# A nanobody against hydrophobic surface binding protein A

Our target is hydrophobic surface binding protein A, from the Leotiomycetes fungi. Its site lies across two largely helical stretches, where leucines sit among small and polar residues.

The target sequence: MIQIKSIITAVLGLTVATCTPIVQRSAATVLTDLATIGTDLSTLTTAVQSYAGGLTDALVIATDETTLDTAINQATTDATAATSFSASDSTSVVAAVASLAPKITTGLSALASKESLFAASGLDSLVLSLLQTLQTDTDALGAALQAKAQSTDVATLKSYQTQIDAGFASVIAVY

The starting nanobody: QVQLQESGGGLVQAGGSLRLSCAASGNISSIYLIGWYRQAPGKEREFVAAISSSGITDYADSVKGRFTISRDNAKNTVYLQMNSLKPEDTAVYYCASESLQYWGQGTQVTVSS

Predicted starting complex, target first:
Amino acid sequence: MIQIKSIITAVLGLTVATCTPIVQRSAATVLTDLATIGTDLSTLTTAVQSYAGGLTDALVIATDETTLDTAINQATTDATAATSFSASDSTSVVAAVASLAPKITTGLSALASKESLFAASGLDSLVLSLLQTLQTDTDALGAALQAKAQSTDVATLKSYQTQIDAGFASVIAVY
Amino acid sequence: QVQLQESGGGLVQAGGSLRLSCAASGNISSIYLIGWYRQAPGKEREFVAAISSSGITDYADSVKGRFTISRDNAKNTVYLQMNSLKPEDTAVYYCASESLQYWGQGTQVTVSS
């Protein structure tokens, strides 16, 4: 950003003398990031569900994974930079995570069902690497959201994180 | 980050052969999947061939039987041997890994009739 001090002060209405380099983020930005994750997850899941073997479609899947992982890391960055969520924003974040959790399960199940096709193309190690990266970065996002959520919402977010981690562990064991 | 550089393009008569090289700046064995693509003027970029780290290969239908992809891990290089070239093979050829974020300048292949 060209003048983080000036931008942050103007956006937040702060009269802080030279208080940068921290870029503040809002819960609205985090919610937008979660919606982007949902879109990228659907794109990846569709590509995996359509996978019939071969290296061409595997390149598409790897690209879709990179796009999803980038969106996850952007959400983590923005959540980390945000102030603690208001009660209504925290509720909205929980709702967004609740909407994502079954989509993640569907994507993980699709990857598990396609293992033999990936193996036939010599790509088990690639998929394992993609799963391990997504697991790590999804856990980081979960932690960042829990750090900003209302205390009454943390247990719910942690429950979704546990559910999602169990899904990752199950699929990683297949590969 | 491993970088890939294309070379080996040129002008060739129809029916001729060329060998393209995709040289890696780092250890190519850490790259699980490398593909060749091409883009002719006014057309979208299209897949040509790919090779996995285990040596499994895949080809576009338009090049099967004429093109052979191979890898030499000791030289950190993937090759595309192009035989029986046709004018429709004229394009800029690119190589890329599974972590496709950048397309280089590519290498021009021109097949004259």
């Amino acid at each position: 950003m060209i003048q983080i001090k000036s931008i942050i002060t103007a956006v937040l209405g702060l009269t802080v003398a030279t208080c940068t380099p921290i870029v503040q983020r809002s819960a609205a930005t985090v919610l937008t990031d979660l919606a982007t994750i949902g879109t990228d997850l659907s794109t990846l899941t569709t590509a995996v569900q359509s996978y019939a073997g071969g290296l061409t479609d595997a390149l598409v899947i790897a690209t879709d994974e990179t796009t999803l992982d980038t969106a996850i890391n952007q959400a983590t960055t923005d959540a980390t930079a945000a102030t603690s969520f208001s009660a209504s924003d925290s509720t909205s974040v929980v709702a967004a995570v609740a909407s994502l959790a079954p989509k993640i399960t569907t994507g993980l199940s699709a990857l598990a069902s396609k293992e033999s096709l990936f193996a036939a193309s010599g790509l088990d190690s690639l998929v394992l690497s993609l799963l391990q990266t997504l697991q790590t970065d999804t856990d980081a996002l979960g932690a960042a959201l829990q750090a900003k959520a209302q205390s009454t919402d943390v247990a719910t977010l942690k429950s979704y994180q546990t559910q999602i981690d169990a899904g990752f562990a199950s699929v990683i064991a297949v590969y | 980050q491993v970088q890939l550089q294309e070379s080996g393009g040129g002008l060739v008569q129809a029916g001729g052969s060329l060998r393209l090289s995709c040289a890696a700046s780092g250890n190519i064995s850490s790259i699980y999947l490398i593909g060749w693509y091409r883009q002719a003027p006014g057309k979208e970029r299209e897949f040509v061939a790919a090779i996995s780290s285990s040596g499994i290969t895949d080809y576009a239908d338009s090049v099967k039987g004429r093109f052979t992809i191979s890898r030499d891990n000791a030289k950190n290089t993937v090759y595309l041997q192009m035989n029986s070239l046709k004018p429709e093979d004229t394009a800029v050829y690119y190589c890329a890994s599974e972590s496709l974020q950048y397309w280089g300048q590519g290498t021009q292949v021109t097949v004259s009739s």

Numbering runs sequentially along each chain, without an antibody scheme. All structures and binding outcomes here are inferred by computation, not observed.

At the start, the binder's CDR1 covers target L55, L59, L123 and L126, CDR2 meets target L55 and S121, and CDR3 reaches target A62, T66 and L126. Each candidate makes substitutions in the working design, our best binder so far.

## CDR2 and its surroundings

We begin with S to E at position 54, annotated as affinity-neutral in the prediction. Serine only grazes target G122, while glutamate rests against it. Binder F47, D58 and S99 also gain contacts, yet none of this shifts the ranking, so we keep the starting design.

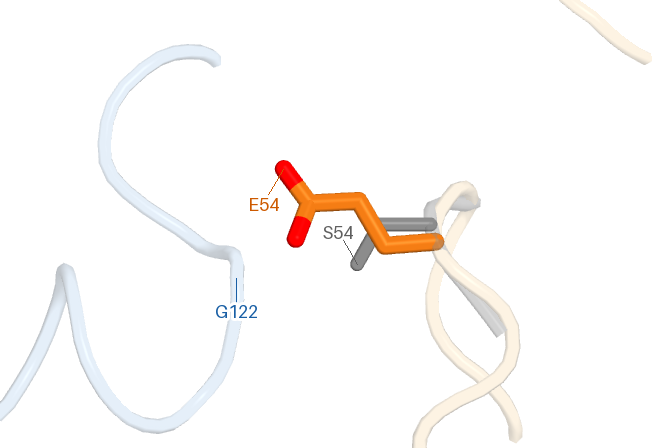
S to E at position 54 beside target G122, with the old side chain gray, the new one orange and the target blue. Here and below, any dashes link polar atoms that lie close in one sampled model; the text goes by what most predictions agree on, which may be fewer bonds.

What do S to R at position 54 and D to N at position 58 do to predicted binding? They reduce it greatly. Binder D58 ordinarily lies against target L55 and hydrogen-bonds to its backbone. The carboxylate may matter there, but this candidate cannot be placed reliably, and either substitution could be responsible.

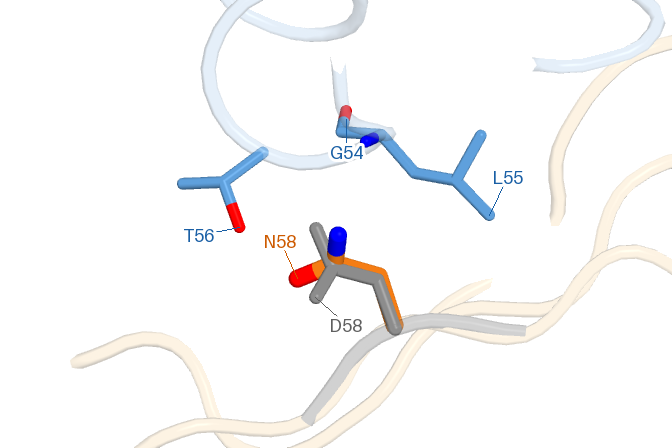
D to N at position 58, overlaid on the earlier pose near target G54, L55 and T56.

Now S to V at position 52, S to F at position 54 and S to V at position 97, and their computed consequence for complex formation: a large loss. The serines lie near target L55, G122 and L59, respectively. Bulkier, greasier groups may fit poorly, though we have no trustworthy complex to check.

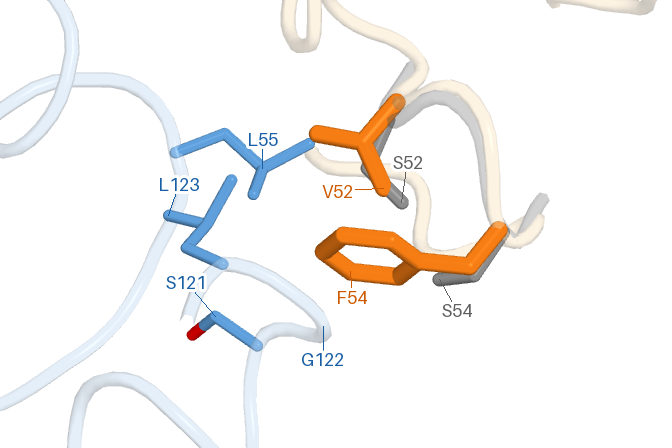
S to V at position 52 and S to F at position 54, overlaid on the earlier pose near target L55 and S121 to L123.

With I to L at position 56, D to F at position 58 and E to T at position 98, the binder is expected to rank below the working design. The original residues touch target S121, L55, A62 and L126. The new arrangement is uncertain, but phenylalanine's side chain cannot supply aspartate's hydrogen bond.

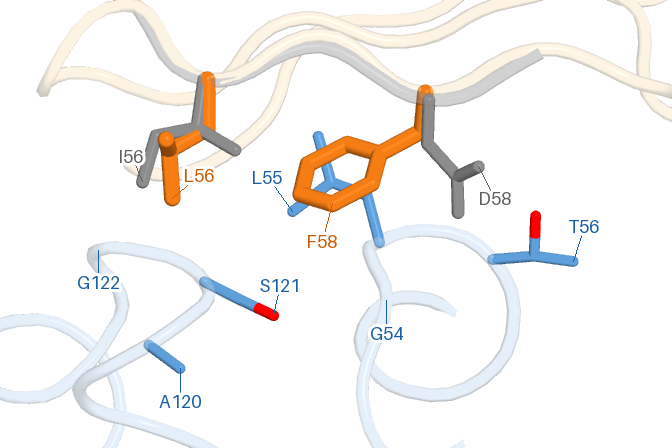
D to F at position 58 and I to L at position 56, overlaid on the earlier pose near target L55, T56 and S121.

Carrying I to G at position 51 and S to D at position 97, the binder is severely impaired in modelled binding. The old residues merely brush target L55 and L59, so contacts explain little. No convincing complex emerges, perhaps because the nanobody's own packing suffers.

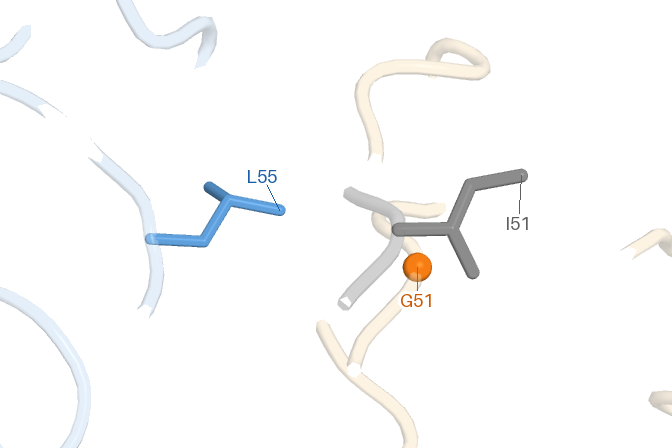
I to G at position 51, with target L55.

For I to V at position 56 and T to N at position 57, the computed annotation is affinity-neutral. Valine keeps isoleucine's contact with target S121, and binder residue 57 stays at the fringe of target L55. Neither substitution is carried forward.

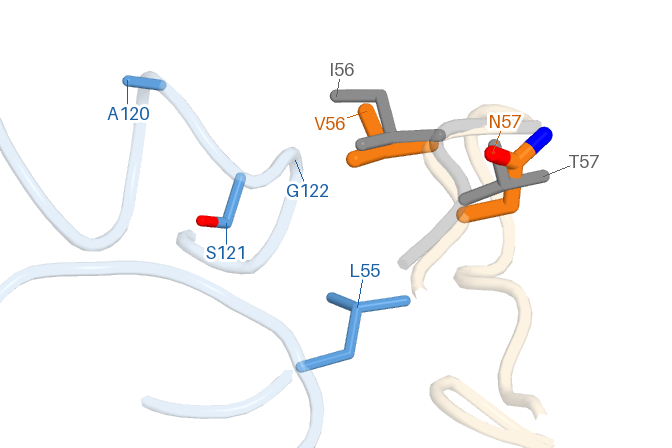
I to V at position 56 and T to N at position 57, with target L55 and A120 to G122.

What A to P at position 50 and I to H at position 51 do to predicted binding is reduce it sharply. Binder A50 sits against target L55, which I51 hardly reaches. Proline could distort the strand and histidine disturb its packing, but the candidate's placement is unresolved.

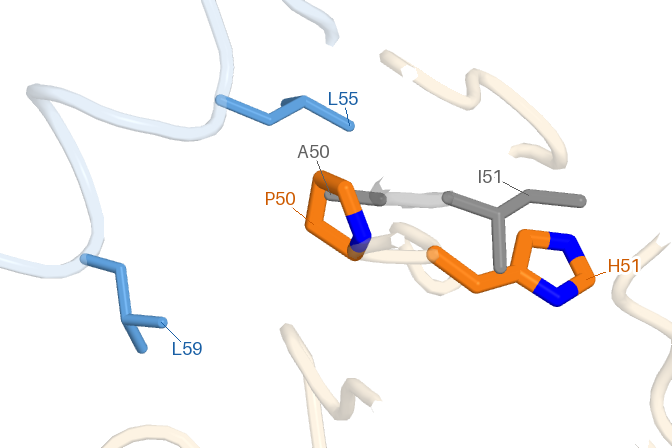
A to P at position 50 and I to H at position 51, with target L55 and L59.

## CDR1 and the leucine patch

Take Y to S at position 32, and its modelled consequence for binding: a loss. Tyrosine spreads across target S125, L126 and S129, whereas serine reaches only L126. Because this substitution comes alone, we can reasonably infer that covering this helix matters.

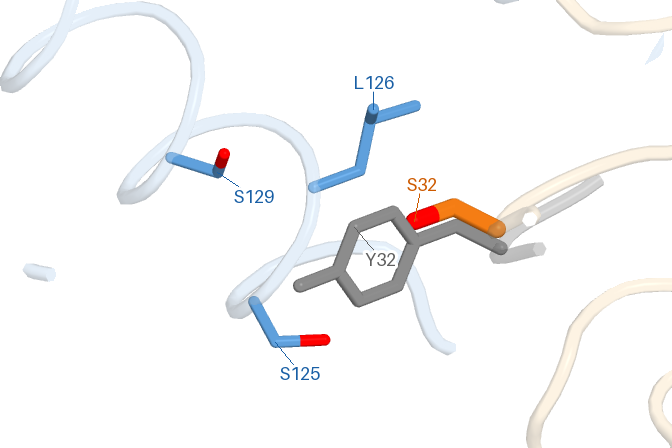
Y to S at position 32, with target S125, L126 and S129.

With G to P at position 35, the binder is predicted to rank above the working design. Glycine makes no lasting contact, but proline settles against target L59, as does binder F47. The compact nonpolar ring plausibly fills space beside that leucine. P35 joins the working design.

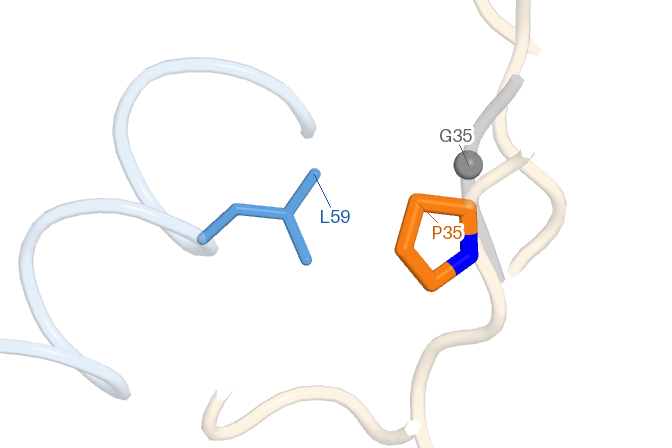
G to P at position 35, with target L59.

Carrying Y to A at position 32 and D to N at position 58, the binder is heavily impaired in computed binding. In the working design, Y32 covers target S125 and L126, while D58 touches target L55 and hydrogen-bonds to target T56. Losing the ring and the charge may both hurt, though no dependable structure tells us.

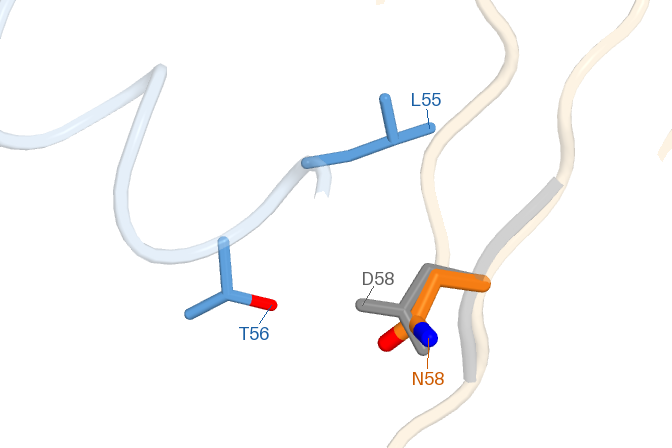
D to N at position 58, overlaid on the earlier pose beside target L55 and T56.

The predicted annotation for D to P at position 58 and L to T at position 100 is strongly affinity-reducing. Proline has no side-chain group to hydrogen-bond with target T56, while binder L100 only skims target L59 and T63. That casts suspicion on position 58, but we lack a reliable pose.

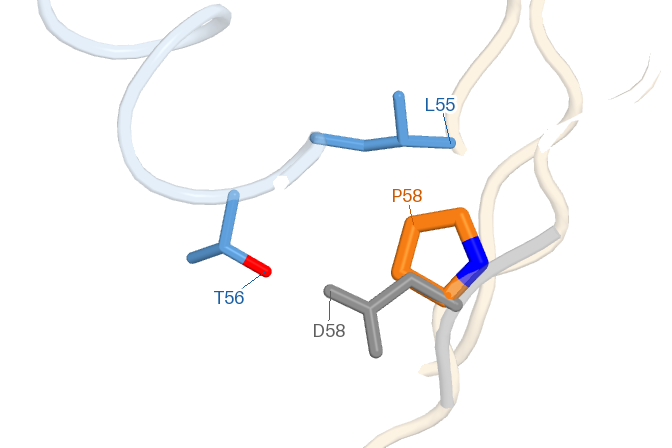
D to P at position 58, overlaid on the earlier pose beside target L55 and T56.

What do Y to L at position 32 and S to N at position 52 do to expected binding? Essentially nothing. Leucine still covers target S125 and L126. Asparagine, unlike the loosely engaged serine, presses on target L55 and hydrogen-bonds to the backbone of target S121 and G122. A gain might be offsetting a loss, and neither substitution is kept.

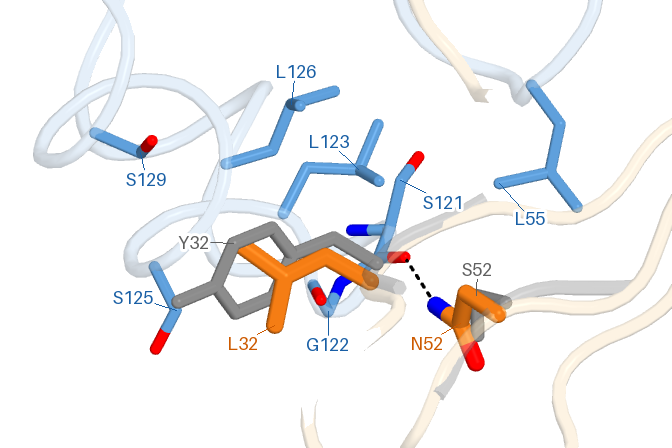
Y to L at position 32 and S to N at position 52, with target L55, S121, G122, S125 and L126.

## CDR3 and the rim of the site

Consider E to N at position 98 with Q to M at position 101, and the computed consequence for complex formation: a gain. These positions still meet target L126 and T66, and binder F47 loses target L59, so the contacts don't explain it. Less charge beside a leucine, or a greasier partner for threonine's methyl, might help. Both substitutions are kept.

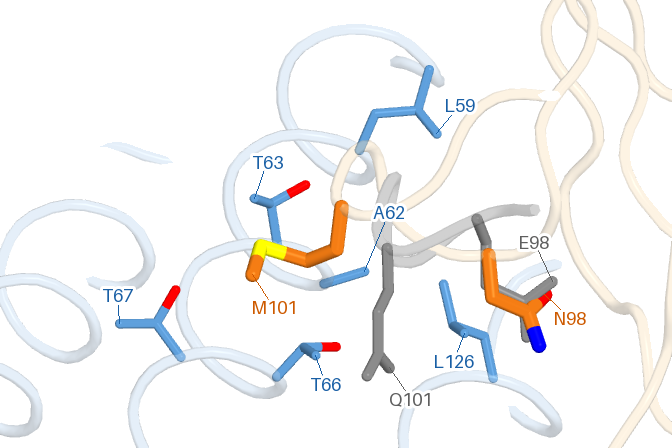
E to N at position 98 and Q to M at position 101, with target A62, T63, T66 and L126.

With S to R at position 52 and M to A at position 101, the binder is expected to rank far below the working design. Arginine may crowd the space serine occupies between target L55 and S121 to L123, and alanine may fall short of target T66. Without a credible pose, both remain guesses.

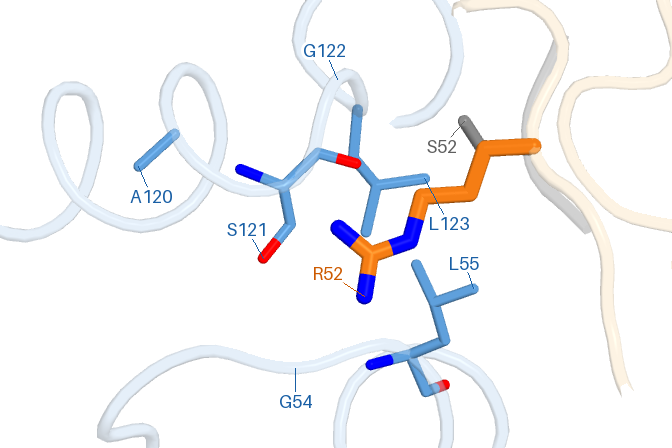
S to R at position 52, overlaid on the earlier pose near target L55 and A120 to L123.

## Across the three binding loops

Carrying L to I at position 33 and A to N at position 50, the binder is impaired in predicted binding. Isoleucine loses target L55 while keeping leucine's other partners. Asparagine stays on that same L55 and adds a hydrogen bond to target T56. Binder S52 gains packing, but D58 and N98 lose theirs against target L55 and L126. The new bond apparently cannot repay the lost leucine coverage.

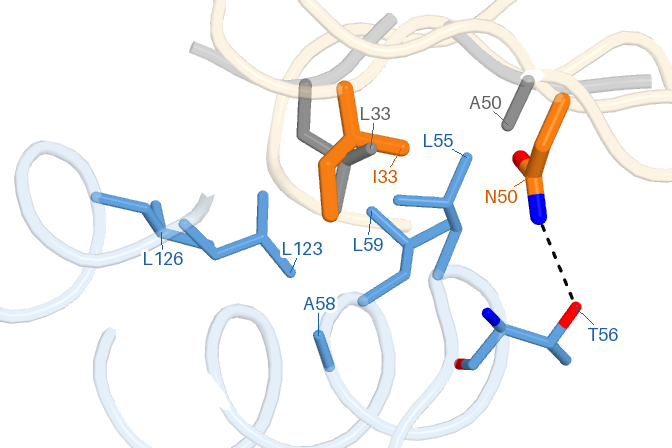
L to I at position 33 and A to N at position 50, with target L55, T56, L59, L123 and L126.

For I to L at position 31, S to N at position 52 and D to E at position 58, the modelled annotation is affinity-enhancing. Binder residue 31 has no stable target contact either way. Asparagine again meets target L55 and hydrogen-bonds to the backbone of target S121 and G122. Glutamate keeps aspartate's contacts and adds a hydrogen bond to the backbone of target L55, perhaps through its longer reach. Binder Y102 also picks up target T66. We cannot divide the credit, and all three go forward.

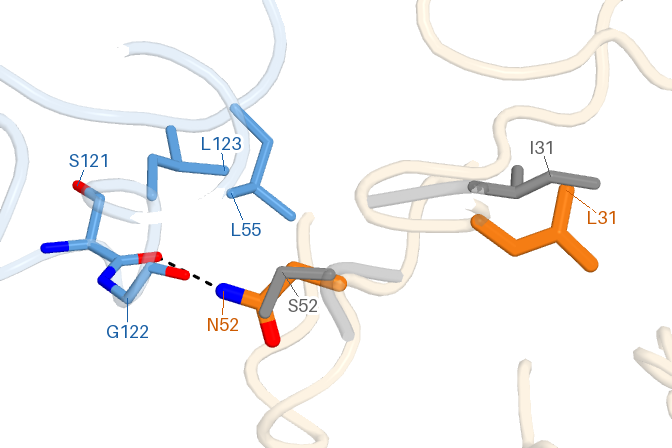
S to N at position 52 and I to L at position 31, with target L55 and S121 to L123.

What I to E at position 56 and N to V at position 98 do to computed binding is reduce it greatly. Glutamate only brushes target S121, where isoleucine rests firmly, and valine leaves target L126. Binder S99, L100 and M101 lose contacts with target A62 or T63, suggesting that CDR3 shifts along the helix.

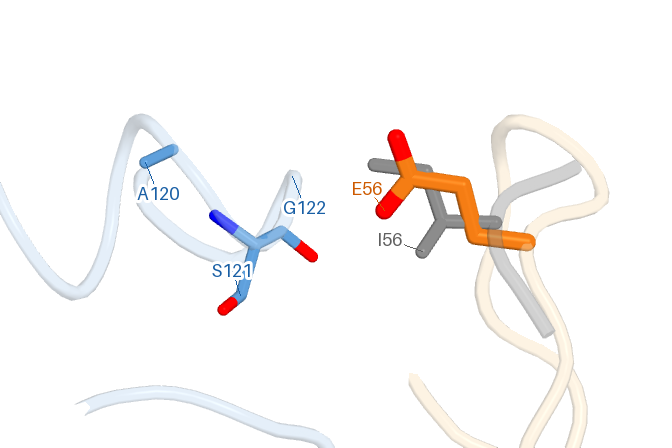
I to E at position 56, with target A120, S121 and G122.

Now Y to L at position 32, P to G at position 35 and M to R at position 101, and their predicted consequence for binding: a loss. Leucine keeps target L126 but gives up S125 and S129, and glycine scarcely reaches target L59. Arginine retains target T63 and T66 and adds a hydrogen bond to T67, seemingly too little compensation. The working design stands.

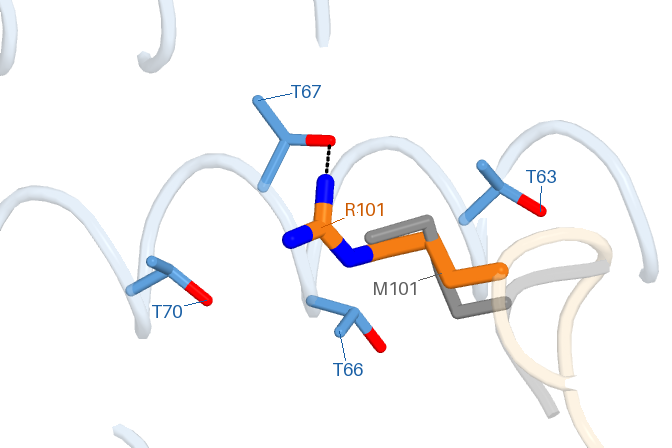
M to R at position 101, with target T63, T66, T67 and T70.

## The whole interface

The best design carries L31, P35, N52, E58, N98 and M101, and its predicted binding is far better than that of the start, with a confidently modelled interface.

Its sequence: QVQLQESGGGLVQAGGSLRLSCAASGNISSLYLIPWYRQAPGKEREFVAAINSSGITEYADSVKGRFTISRDNAKNTVYLQMNSLKPEDTAVYYCASNSLMYWGQGTQVTVSS

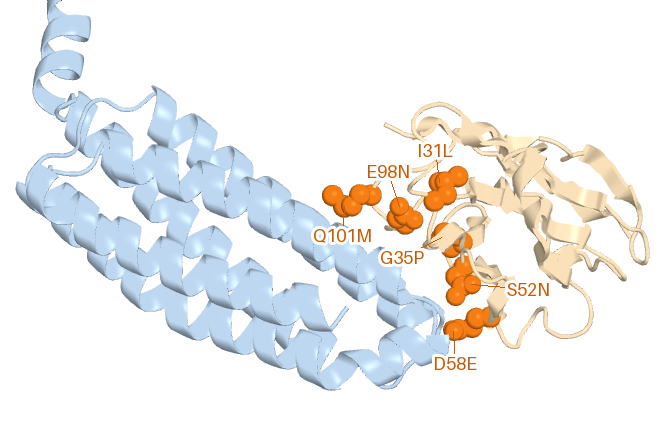
The final complex, with the target pale blue, the binder pale orange and side chains that differ from the start as orange spheres.

So what does this target want? The predictions favor nonpolar cover for its leucines: binder L33 at the centre, a small A50 against target L55, P35 against target L59, and a large side chain such as Y32 over target L126. Single substitutions support positions 32 and 35, while the rest is inferred from contacts and combinations.

Around that core, they favor binder N52 bonding to the backbone of target S121 and G122, an acidic residue at binder position 58 beside target L55 and T56, and isoleucine or valine at binder position 56. In CDR3, they favor N98 against target L126, with L100 and M101 along the helix bearing target T63 and T66.

They disfavor shrinking binder position 32, along with combinations that remove the acid at 58, disturb 50 and 51, or put a charge at 52 or 56. An extra hydrogen bond seems a poor trade when it leaves the target's leucines less well covered.